The target was a STAS domain-containing protein from Hyphomicrobiales.

Target sequence: MPFEVREGVVALKGACTIEEAEALHEAVRDLGDARFDLSGTSYMHTAIVQVILASGGTLAARPAEVDPVLGACLDTLRPA

Starting nanobody, numbered sequentially rather than by an antibody scheme: EVQLVESGGGLVQAGGSLRLSCVASGITVSNSLLAWYRQPPGNERDWVATIVGSFTLYADSVKGRFTVSRDNAKNTLYLQMNSLEPEDTATYYCWDHDNRIWGQGTLVTVSS

Predicted structure:
């Protein structure tokens, strides 16, 4: 189960591939002020990263491990 | 097969400019999370810049001097490097996030 939405928090779990991008985009759009919990992620496809960055949302929790490229992307989000 | 080929490196005087190219095949640069890294002689690879969608991101050491861009028709990633310093001397690599593929690198030497 790649993500769930609960009380405005979008929690990504495990590997989020391109297959989840459309559903994530719709969920994020409908919220309007998404708060991302990435603590449970292991992988994010480029399409998932683009949805998160374009949302203008906040970062509620970081991934446990993050490479410099993904870290720089996440630093553009507002802190929770 | 995914392949990334860098070019445009060379010897340049401090204060000068250089544009690097990374020609991609097997991916579409417009849909990719792409990055430039550099490896100074005897050191580890360091992140330089990232492009994803409409976002461009830079390491603090290069902000204001370097610009990453792409040409979708040529399926090519660019790094425009201005106001070069001797500390910018390195082999520059392009990187593809989804496939975890490196190019072969192109050497940039900045002399004082």
């Amino acid at each position: 189960m790649p993500f769930e939405v609960r009380e405005g928090v979008v929690a990504l779990k495990g590997a989020c591939t391109i297959e989840e991008a459309e559903a994530l985009h719709e969920a994020v759009r409908d919220l309007g002020d998404a708060r991302f919990d990435l603590s449970g992620t292991s992988y994010m496809h480029t399409a998932i990263v683009q949805v998160i960055l374009a949302s203008g949302g906040t970062l509620a929790a970081r991934p446990a491990e993050v490479d410099p490229v993904l870290g720089a992307c996440l630093d553009t989000l507002r802190p929770a | 097969e995914v392949q990334l080929v860098e070019s445009g490196g060379g010897l340049v005087q401090a204060g000068g400019s250089l544009r690097l190219s990374c020609v991609a095949s097997g991916i579409t640069v417009s849909n990719s999370l792409l990055a430039w890294y550099r490896q100074p002689p005897g050191n580890e690879r360091d992140w330089v810049a990232t492009i994803v969608g409409s976002f461009t991101l830079y390491a603090d050491s290069v902000k204001g001097r370097f610009t990453v861009s792409r040409d979708n028709a040529k399926n090519t990633l660019y790094l425009q490097m201005n106001s070069l310093e001797p500390e910018d001397t390195a082999t520059y690599y392009c990187w593809d996030h989804d496939n975890r593929i490196w190019g072969q690198g192109t050497l940039v030497t900045v002399s004082s």

All structures and binding effects described here were predicted by computation, and none was measured.

## Asp98→His

The first mutant replaced Asp98 in the nanobody's CDR3 with histidine. The aspartate had hydrogen-bonded to the target's Tyr43, His45 and Thr46, including the Thr46 backbone, and rested against His45 and Thr46. The mutation was predicted to be strongly deleterious, and the starting design was retained. No reliable complex emerged, probably because an imidazole ring could not reproduce the hydrogen bonds accepted by a compact carboxylate.

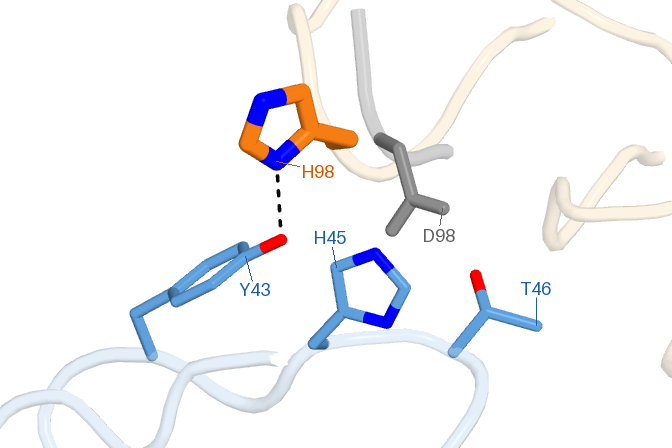
Asp98→His beside Tyr43, His45 and Thr46, with the old side chain in gray, the new one in orange and target residues in blue. Here and below, any dashes link polar atoms that lie close in one sampled model; the description keeps to bonds found in a majority of the models.

## Ser32→Tyr

Ser32, in CDR1, only grazed the target's Thr46. Its replacement with tyrosine was predicted to be deleterious and was not kept. The ring made no more contact than the serine had, while the binder's Asp98 lost its hydrogen bond to target His45. The added bulk may have disturbed the neighbouring polar contacts.

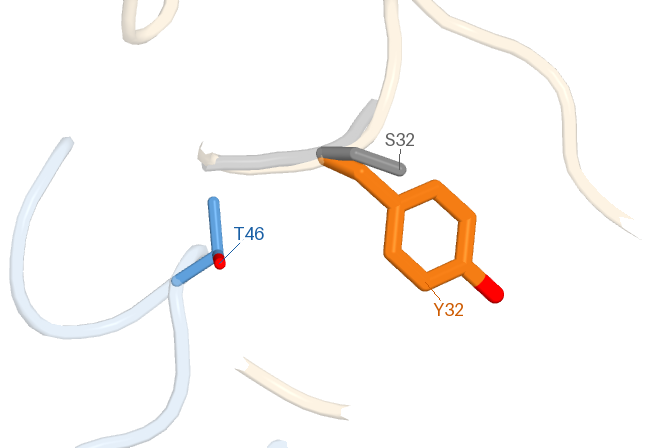
Ser32→Tyr near target Thr46.

## Val52→Ile

In CDR2, Val52 lay against the target's Gln50. Lengthening it to isoleucine was predicted to be beneficial, and this mutant became the best design so far. Ile52 still met Gln50 and also reached Thr46, Val49 and Leu53 on the same target helix. The extra carbon probably filled a largely nonpolar space while preserving valine's β-branched shape.

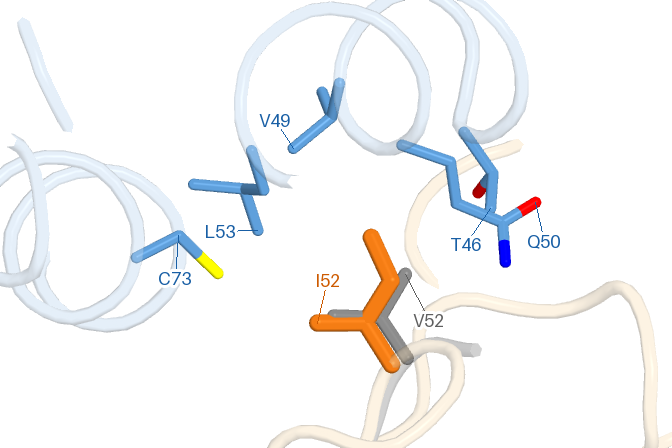
Val52→Ile among target Thr46, Val49, Gln50, Leu53 and Cys73.

## Leu33→Phe

The next mutant placed phenylalanine at CDR1 position 33. Leucine there hydrogen-bonded through its backbone to the target's Thr46 and fitted its side chain against Thr46, Val49 and Val69. A strongly deleterious effect was predicted, so leucine stayed. The mutant could not be placed on the target with confidence, suggesting that a rigid ring was too large for this space between helices.

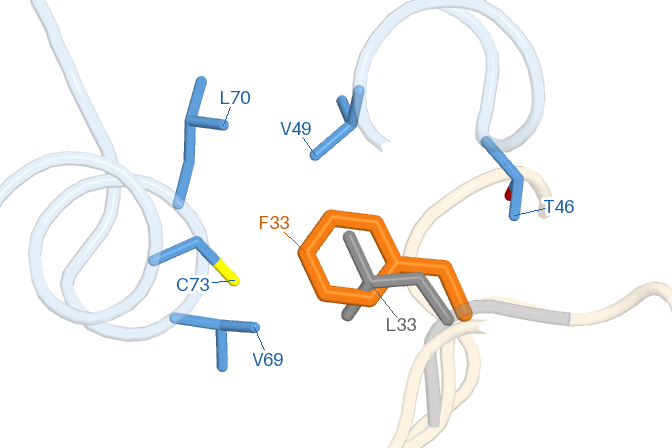
Leu33→Phe with target Thr46, Val49, Val69, Leu70 and Cys73.

## Ser32→Asp, Ile52→Tyr and Asp98→Ser

This mutant combined Ser32→Asp, Ile52→Tyr and Asp98→Ser. On the target, Ser32 had brushed Thr46, Ile52 had covered Thr46, Val49, Gln50 and Leu53, and Asp98 had bonded to Tyr43, His45 and Thr46. The combination was predicted to be highly deleterious and was discarded. Its binding mode was uncertain. Crowding by tyrosine and loss of the carboxylate at position 98 were both plausible causes, but no mutation could be singled out.

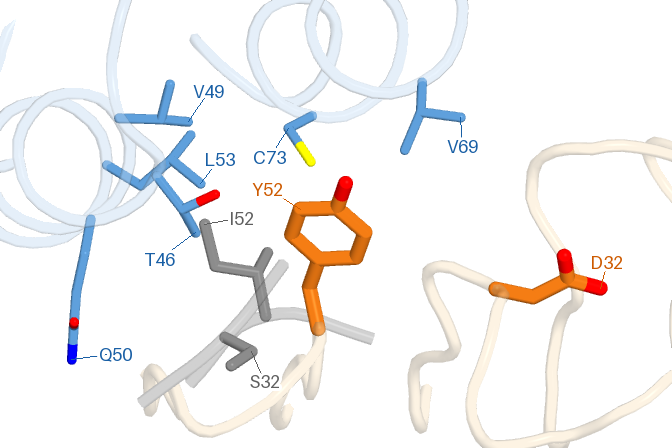
Ile52→Tyr and Ser32→Asp with target Thr46, Val49, Gln50, Leu53, Val69 and Cys73.

## Arg100→Tyr

Arg100 in CDR3, which made marginal contact with the target's Tyr43, was changed to tyrosine. The prediction was neutral, and the best design so far was unchanged. The new ring found no consistent partner, and the binder's Asp98 lost its hydrogen bond to Tyr43. Position 100 appeared peripheral, and that particular bond may have been dispensable.

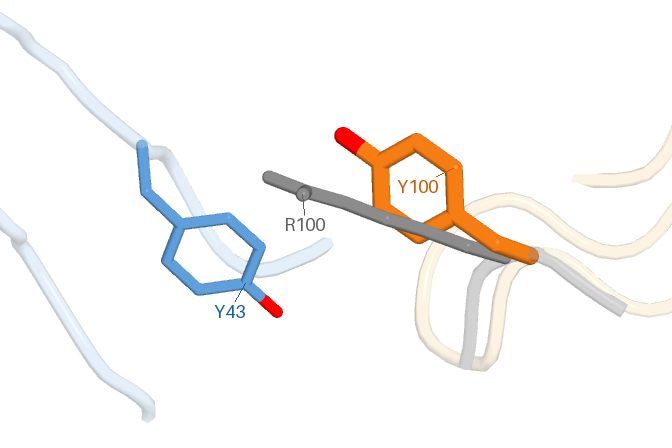
Arg100→Tyr near target Tyr43.

## Ser32→Ala

Alanine removed the hydroxyl from CDR1 Ser32, which lightly touched the target's Thr46. This mutation was predicted to be neutral and was not adopted. Ala32 kept the same faint contact, implying that the hydroxyl contributed little and that another small residue could serve.

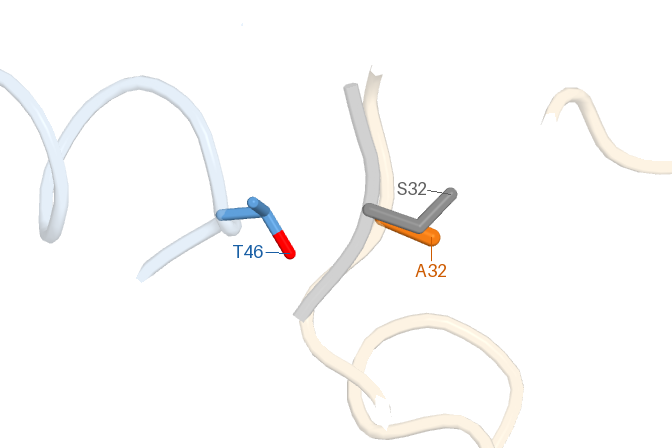
Ser32→Ala near target Thr46.

## Asp98→Tyr

Tyrosine was substituted for the binder's Asp98, with its hydrogen bonds to the target's Tyr43, His45 and Thr46. The effect was predicted to be severely deleterious, and aspartate was retained. As with histidine, no dependable bound arrangement was found. Both rings could form hydrogen bonds, so the site probably required the small size or negative charge of aspartate as well.

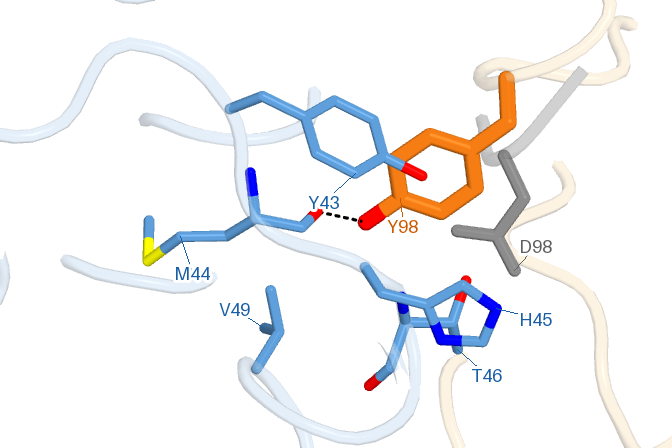
Asp98→Tyr with target Tyr43, Met44, His45, Thr46 and Val49.

## Ser32→Phe

Another mutant exchanged the binder's Ser32, at the edge of target Thr46, for phenylalanine. It was predicted to be strongly deleterious and was set aside. Phe32 still only skimmed Thr46, so the contacts did not explain the size of the penalty. Taken with tyrosine and alanine, the result suggested that this CDR1 position accommodated small side chains better than aromatic ones.

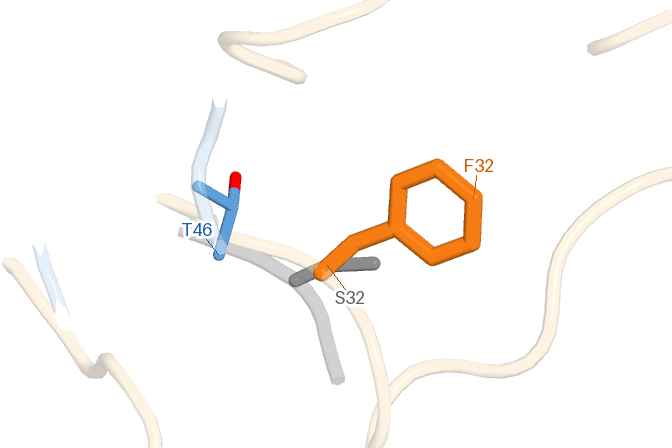
Ser32→Phe near target Thr46.

## Ile52→Leu

The binder's Ile52, seated against the target's Thr46, Val49, Gln50 and Leu53, was converted to its isomer leucine. This was predicted to be highly deleterious, and isoleucine remained. The model gave no trustworthy complex. Since size and hydrophobicity were essentially unchanged, shape was the likely cause: valine and isoleucine branch at the β-carbon, whereas leucine branches one carbon further out.

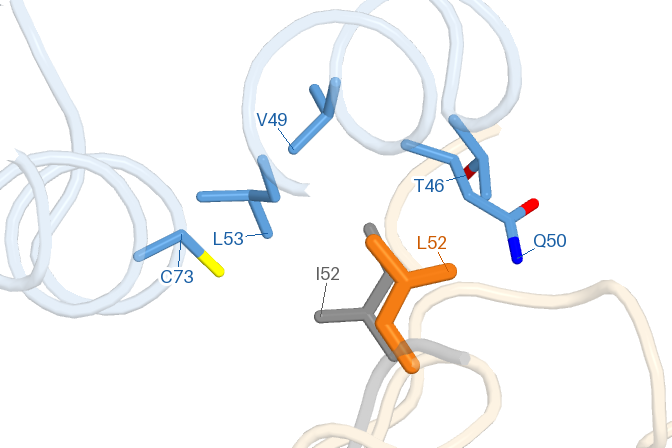
Ile52→Leu among target Thr46, Val49, Gln50, Leu53 and Cys73.

## Phe55→Leu

Phe55 in CDR2 leaned on the target's Leu53 and was mutated to leucine. A beneficial effect was predicted, making this mutant, with Ile52 and Leu55, the best design so far. Leu55 made only light contact with target Leu53 and Thr76, so closer packing did not account for the gain. A smaller side chain may have let the loop settle more easily.

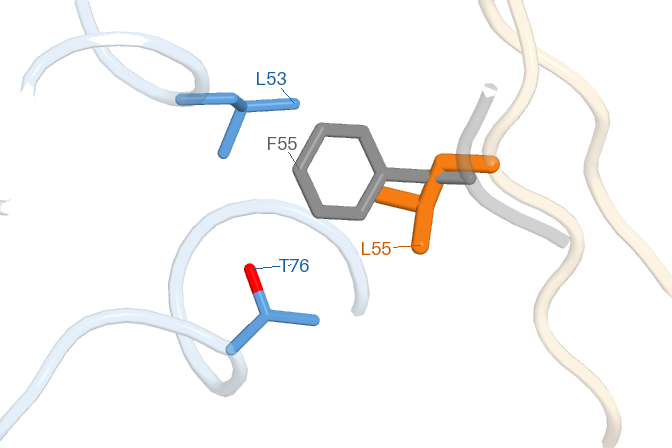
Phe55→Leu near target Leu53 and Thr76.

## Asn31→Asp, His97→Tyr and Arg100→Asn

Asn31→Asp in CDR1 was combined with His97→Tyr and Arg100→Asn in CDR3. Asn31 had grazed the target's Thr46, His97 had hydrogen-bonded to the backbone of target Met44, and Arg100 had brushed target Ser42 and Tyr43. Together the mutations were predicted to be beneficial, and all were carried into the best design so far.

Tyr97 preserved the backbone bond and added packing against Tyr43 and Met44, while framework Trp47 gained contact with target Val69. Asp31 remained marginal, and Asn100 had no lasting contact. The larger ring at position 97 offered a plausible explanation, although this mutant did not isolate its effect.

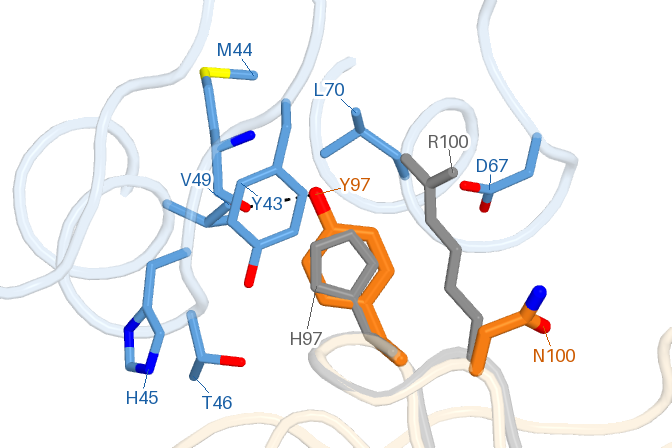
His97→Tyr and Arg100→Asn with target Tyr43, Met44, His45, Thr46, Val49, Asp67 and Leu70.

## Tyr97→Lys

Lysine was introduced in place of the binder's Tyr97, which lay against the target's Tyr43 and Met44 and bonded to the Met44 backbone. The mutation was predicted to be strongly deleterious, so tyrosine was kept. Lys97 maintained the hydrogen bond but lost the packing, and CDR2 Leu57 lost contact with target Thr76. The bond alone was apparently insufficient, and a flexible, charged chain seemed a poor substitute for the ring of either tyrosine or histidine.

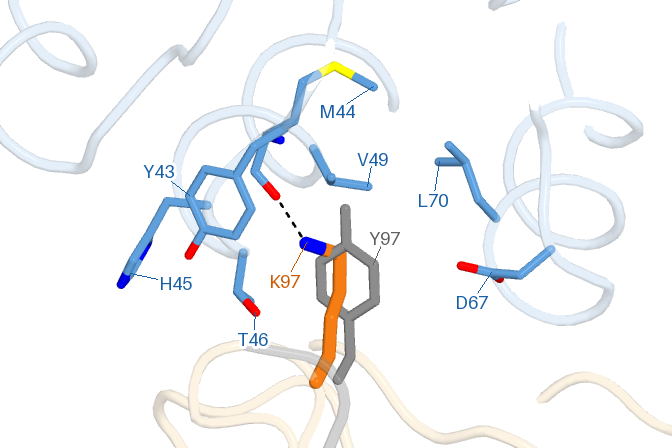
Tyr97→Lys with target Tyr43, Met44, His45, Thr46, Val49, Asp67 and Leu70.

## Thr50→Asp

Thr50 of CDR2, which rested on the target's Val69, was replaced by aspartate. The predicted effect was severely deleterious, and the mutation was dropped. No well-defined complex was obtained. Burying a carboxylate against valine would require stripping away its water without supplying a polar partner, which probably explained the penalty.

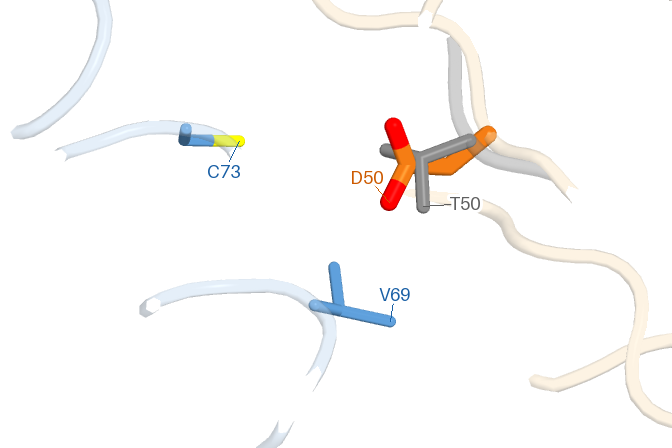
Thr50→Asp, laid onto the earlier design's pose, with target Val69 and Cys73.

## Asp31→Asn

This mutant restored the original asparagine at CDR1 position 31, where aspartate only just reached the target's Thr46. The reversion was predicted to be neutral, and Asp31 stayed in the design. Asn31 made the same slight contact. The earlier combined gain therefore probably arose from the CDR3 mutations, with little help from the charge at position 31.

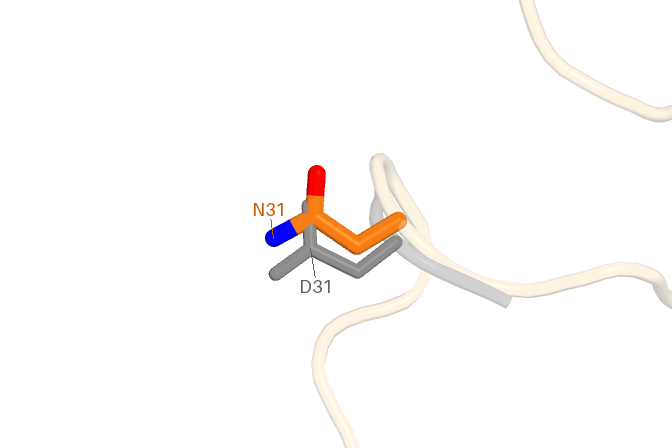
Asp31→Asn, with no target residue close enough to be drawn.

## Tyr97→Asp

The binder's Tyr97 was next changed to aspartate, removing the ring that contacted the target's Tyr43 and Met44 and bonded to the Met44 backbone. This mutant was predicted to be highly deleterious and was not retained. Its position on the target could not be established reliably. A short carboxylate could not supply the ring's surface and may have been repelled by target Asp67. With lysine also disfavoured, neither charge appeared to suit the site.

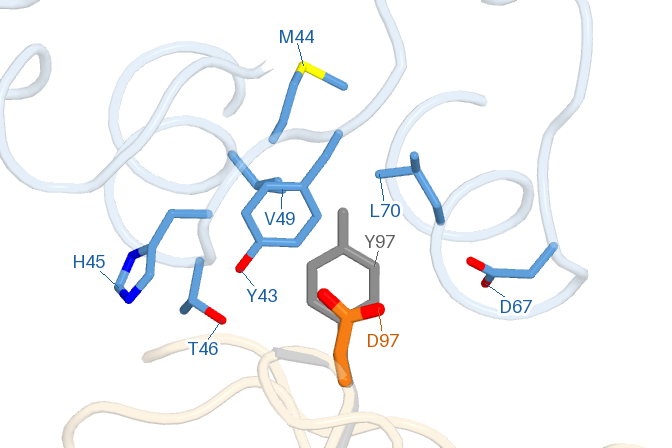
Tyr97→Asp, laid onto the earlier design's pose, with target Tyr43, Met44, His45, Thr46, Val49, Asp67 and Leu70.

## Ser30→Arg

Ser30 in CDR1 had no persistent contact with the target and was mutated to arginine. The change was predicted to be neutral, leaving the best design so far in place. Arg30 likewise found no partner, presumably because its long, charged side chain remained in solvent.

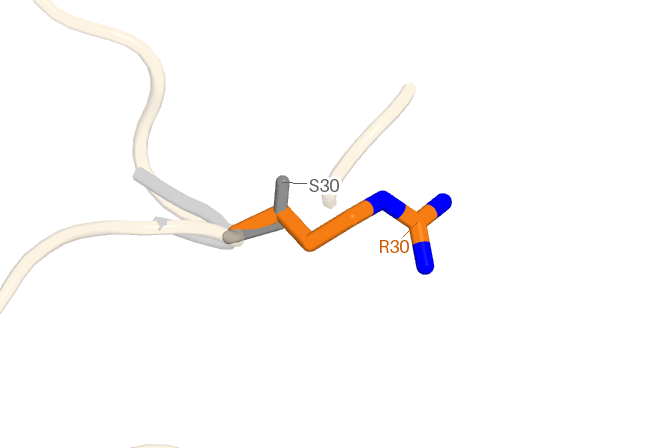
Ser30→Arg, with no target residue close enough to be drawn.

## Leu33→Gly

Glycine removed the side chain of the binder's Leu33, which sat against the target's Thr46 and Val69 while its backbone bonded to Thr46. A strongly deleterious effect was predicted, and leucine was preserved. The backbone bond survived, but the packing disappeared. Elsewhere, the binder's Trp47, Ile52 and Asp98 lost, respectively, contact with target Val69, contact with Leu53 and the hydrogen bond to His45, although binder Tyr97 gained contact with target Asp67. Leucine probably supported the surrounding interface by filling a space that glycine left empty and phenylalanine overfilled.

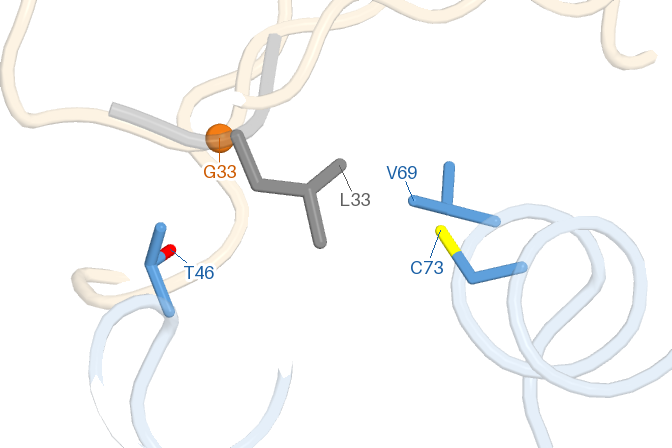
Leu33→Gly with target Thr46, Val69 and Cys73.

## The resulting design and the target's preferences

The best design overall carried Asn31→Asp, Val52→Ile, Phe55→Leu, His97→Tyr and Arg100→Asn. It was predicted to bind far better than the starting nanobody, and its interface was modelled with confidence.

Final sequence: EVQLVESGGGLVQAGGSLRLSCVASGITVSDSLLAWYRQPPGNERDWVATIIGSLTLYADSVKGRFTVSRDNAKNTLYLQMNSLEPEDTATYYCWDYDNNIWGQGTLVTVSS

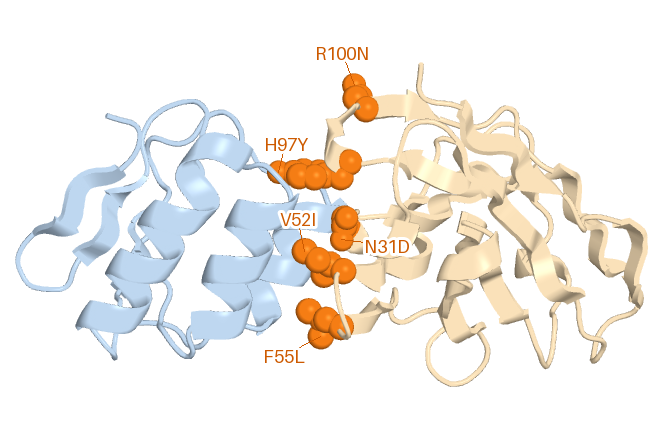
The final complex, with the target in pale blue, the binder in pale orange and side chains that differ from the start as orange spheres.

The predictions favoured a binder that paired a precise polar contact with closely fitted nonpolar packing. At the target's Tyr43 to Thr46 segment, they favoured aspartate at binder position 98 for hydrogen bonding and a ring at position 97, with tyrosine both covering Tyr43 and Met44 and bonding to the Met44 backbone. Against the target helices, they favoured leucine at binder position 33, β-branched isoleucine at 52, leucine over phenylalanine at 55 and threonine over aspartate at 50. The binder's Tyr37, Trp47 and Trp95 also covered target Val69, and its Leu57 met Ala72, Cys73 and Thr76, although none of these was varied.

Binder positions 30, 31 and 100 tolerated the alternatives tried, while position 32 was best kept small. The changes to avoid, according to the predictions, were rings at 32, 33 or 98, loss of the side chain at 33, leucine at 52, a charge at 97 and a carboxylate facing the target's Val69.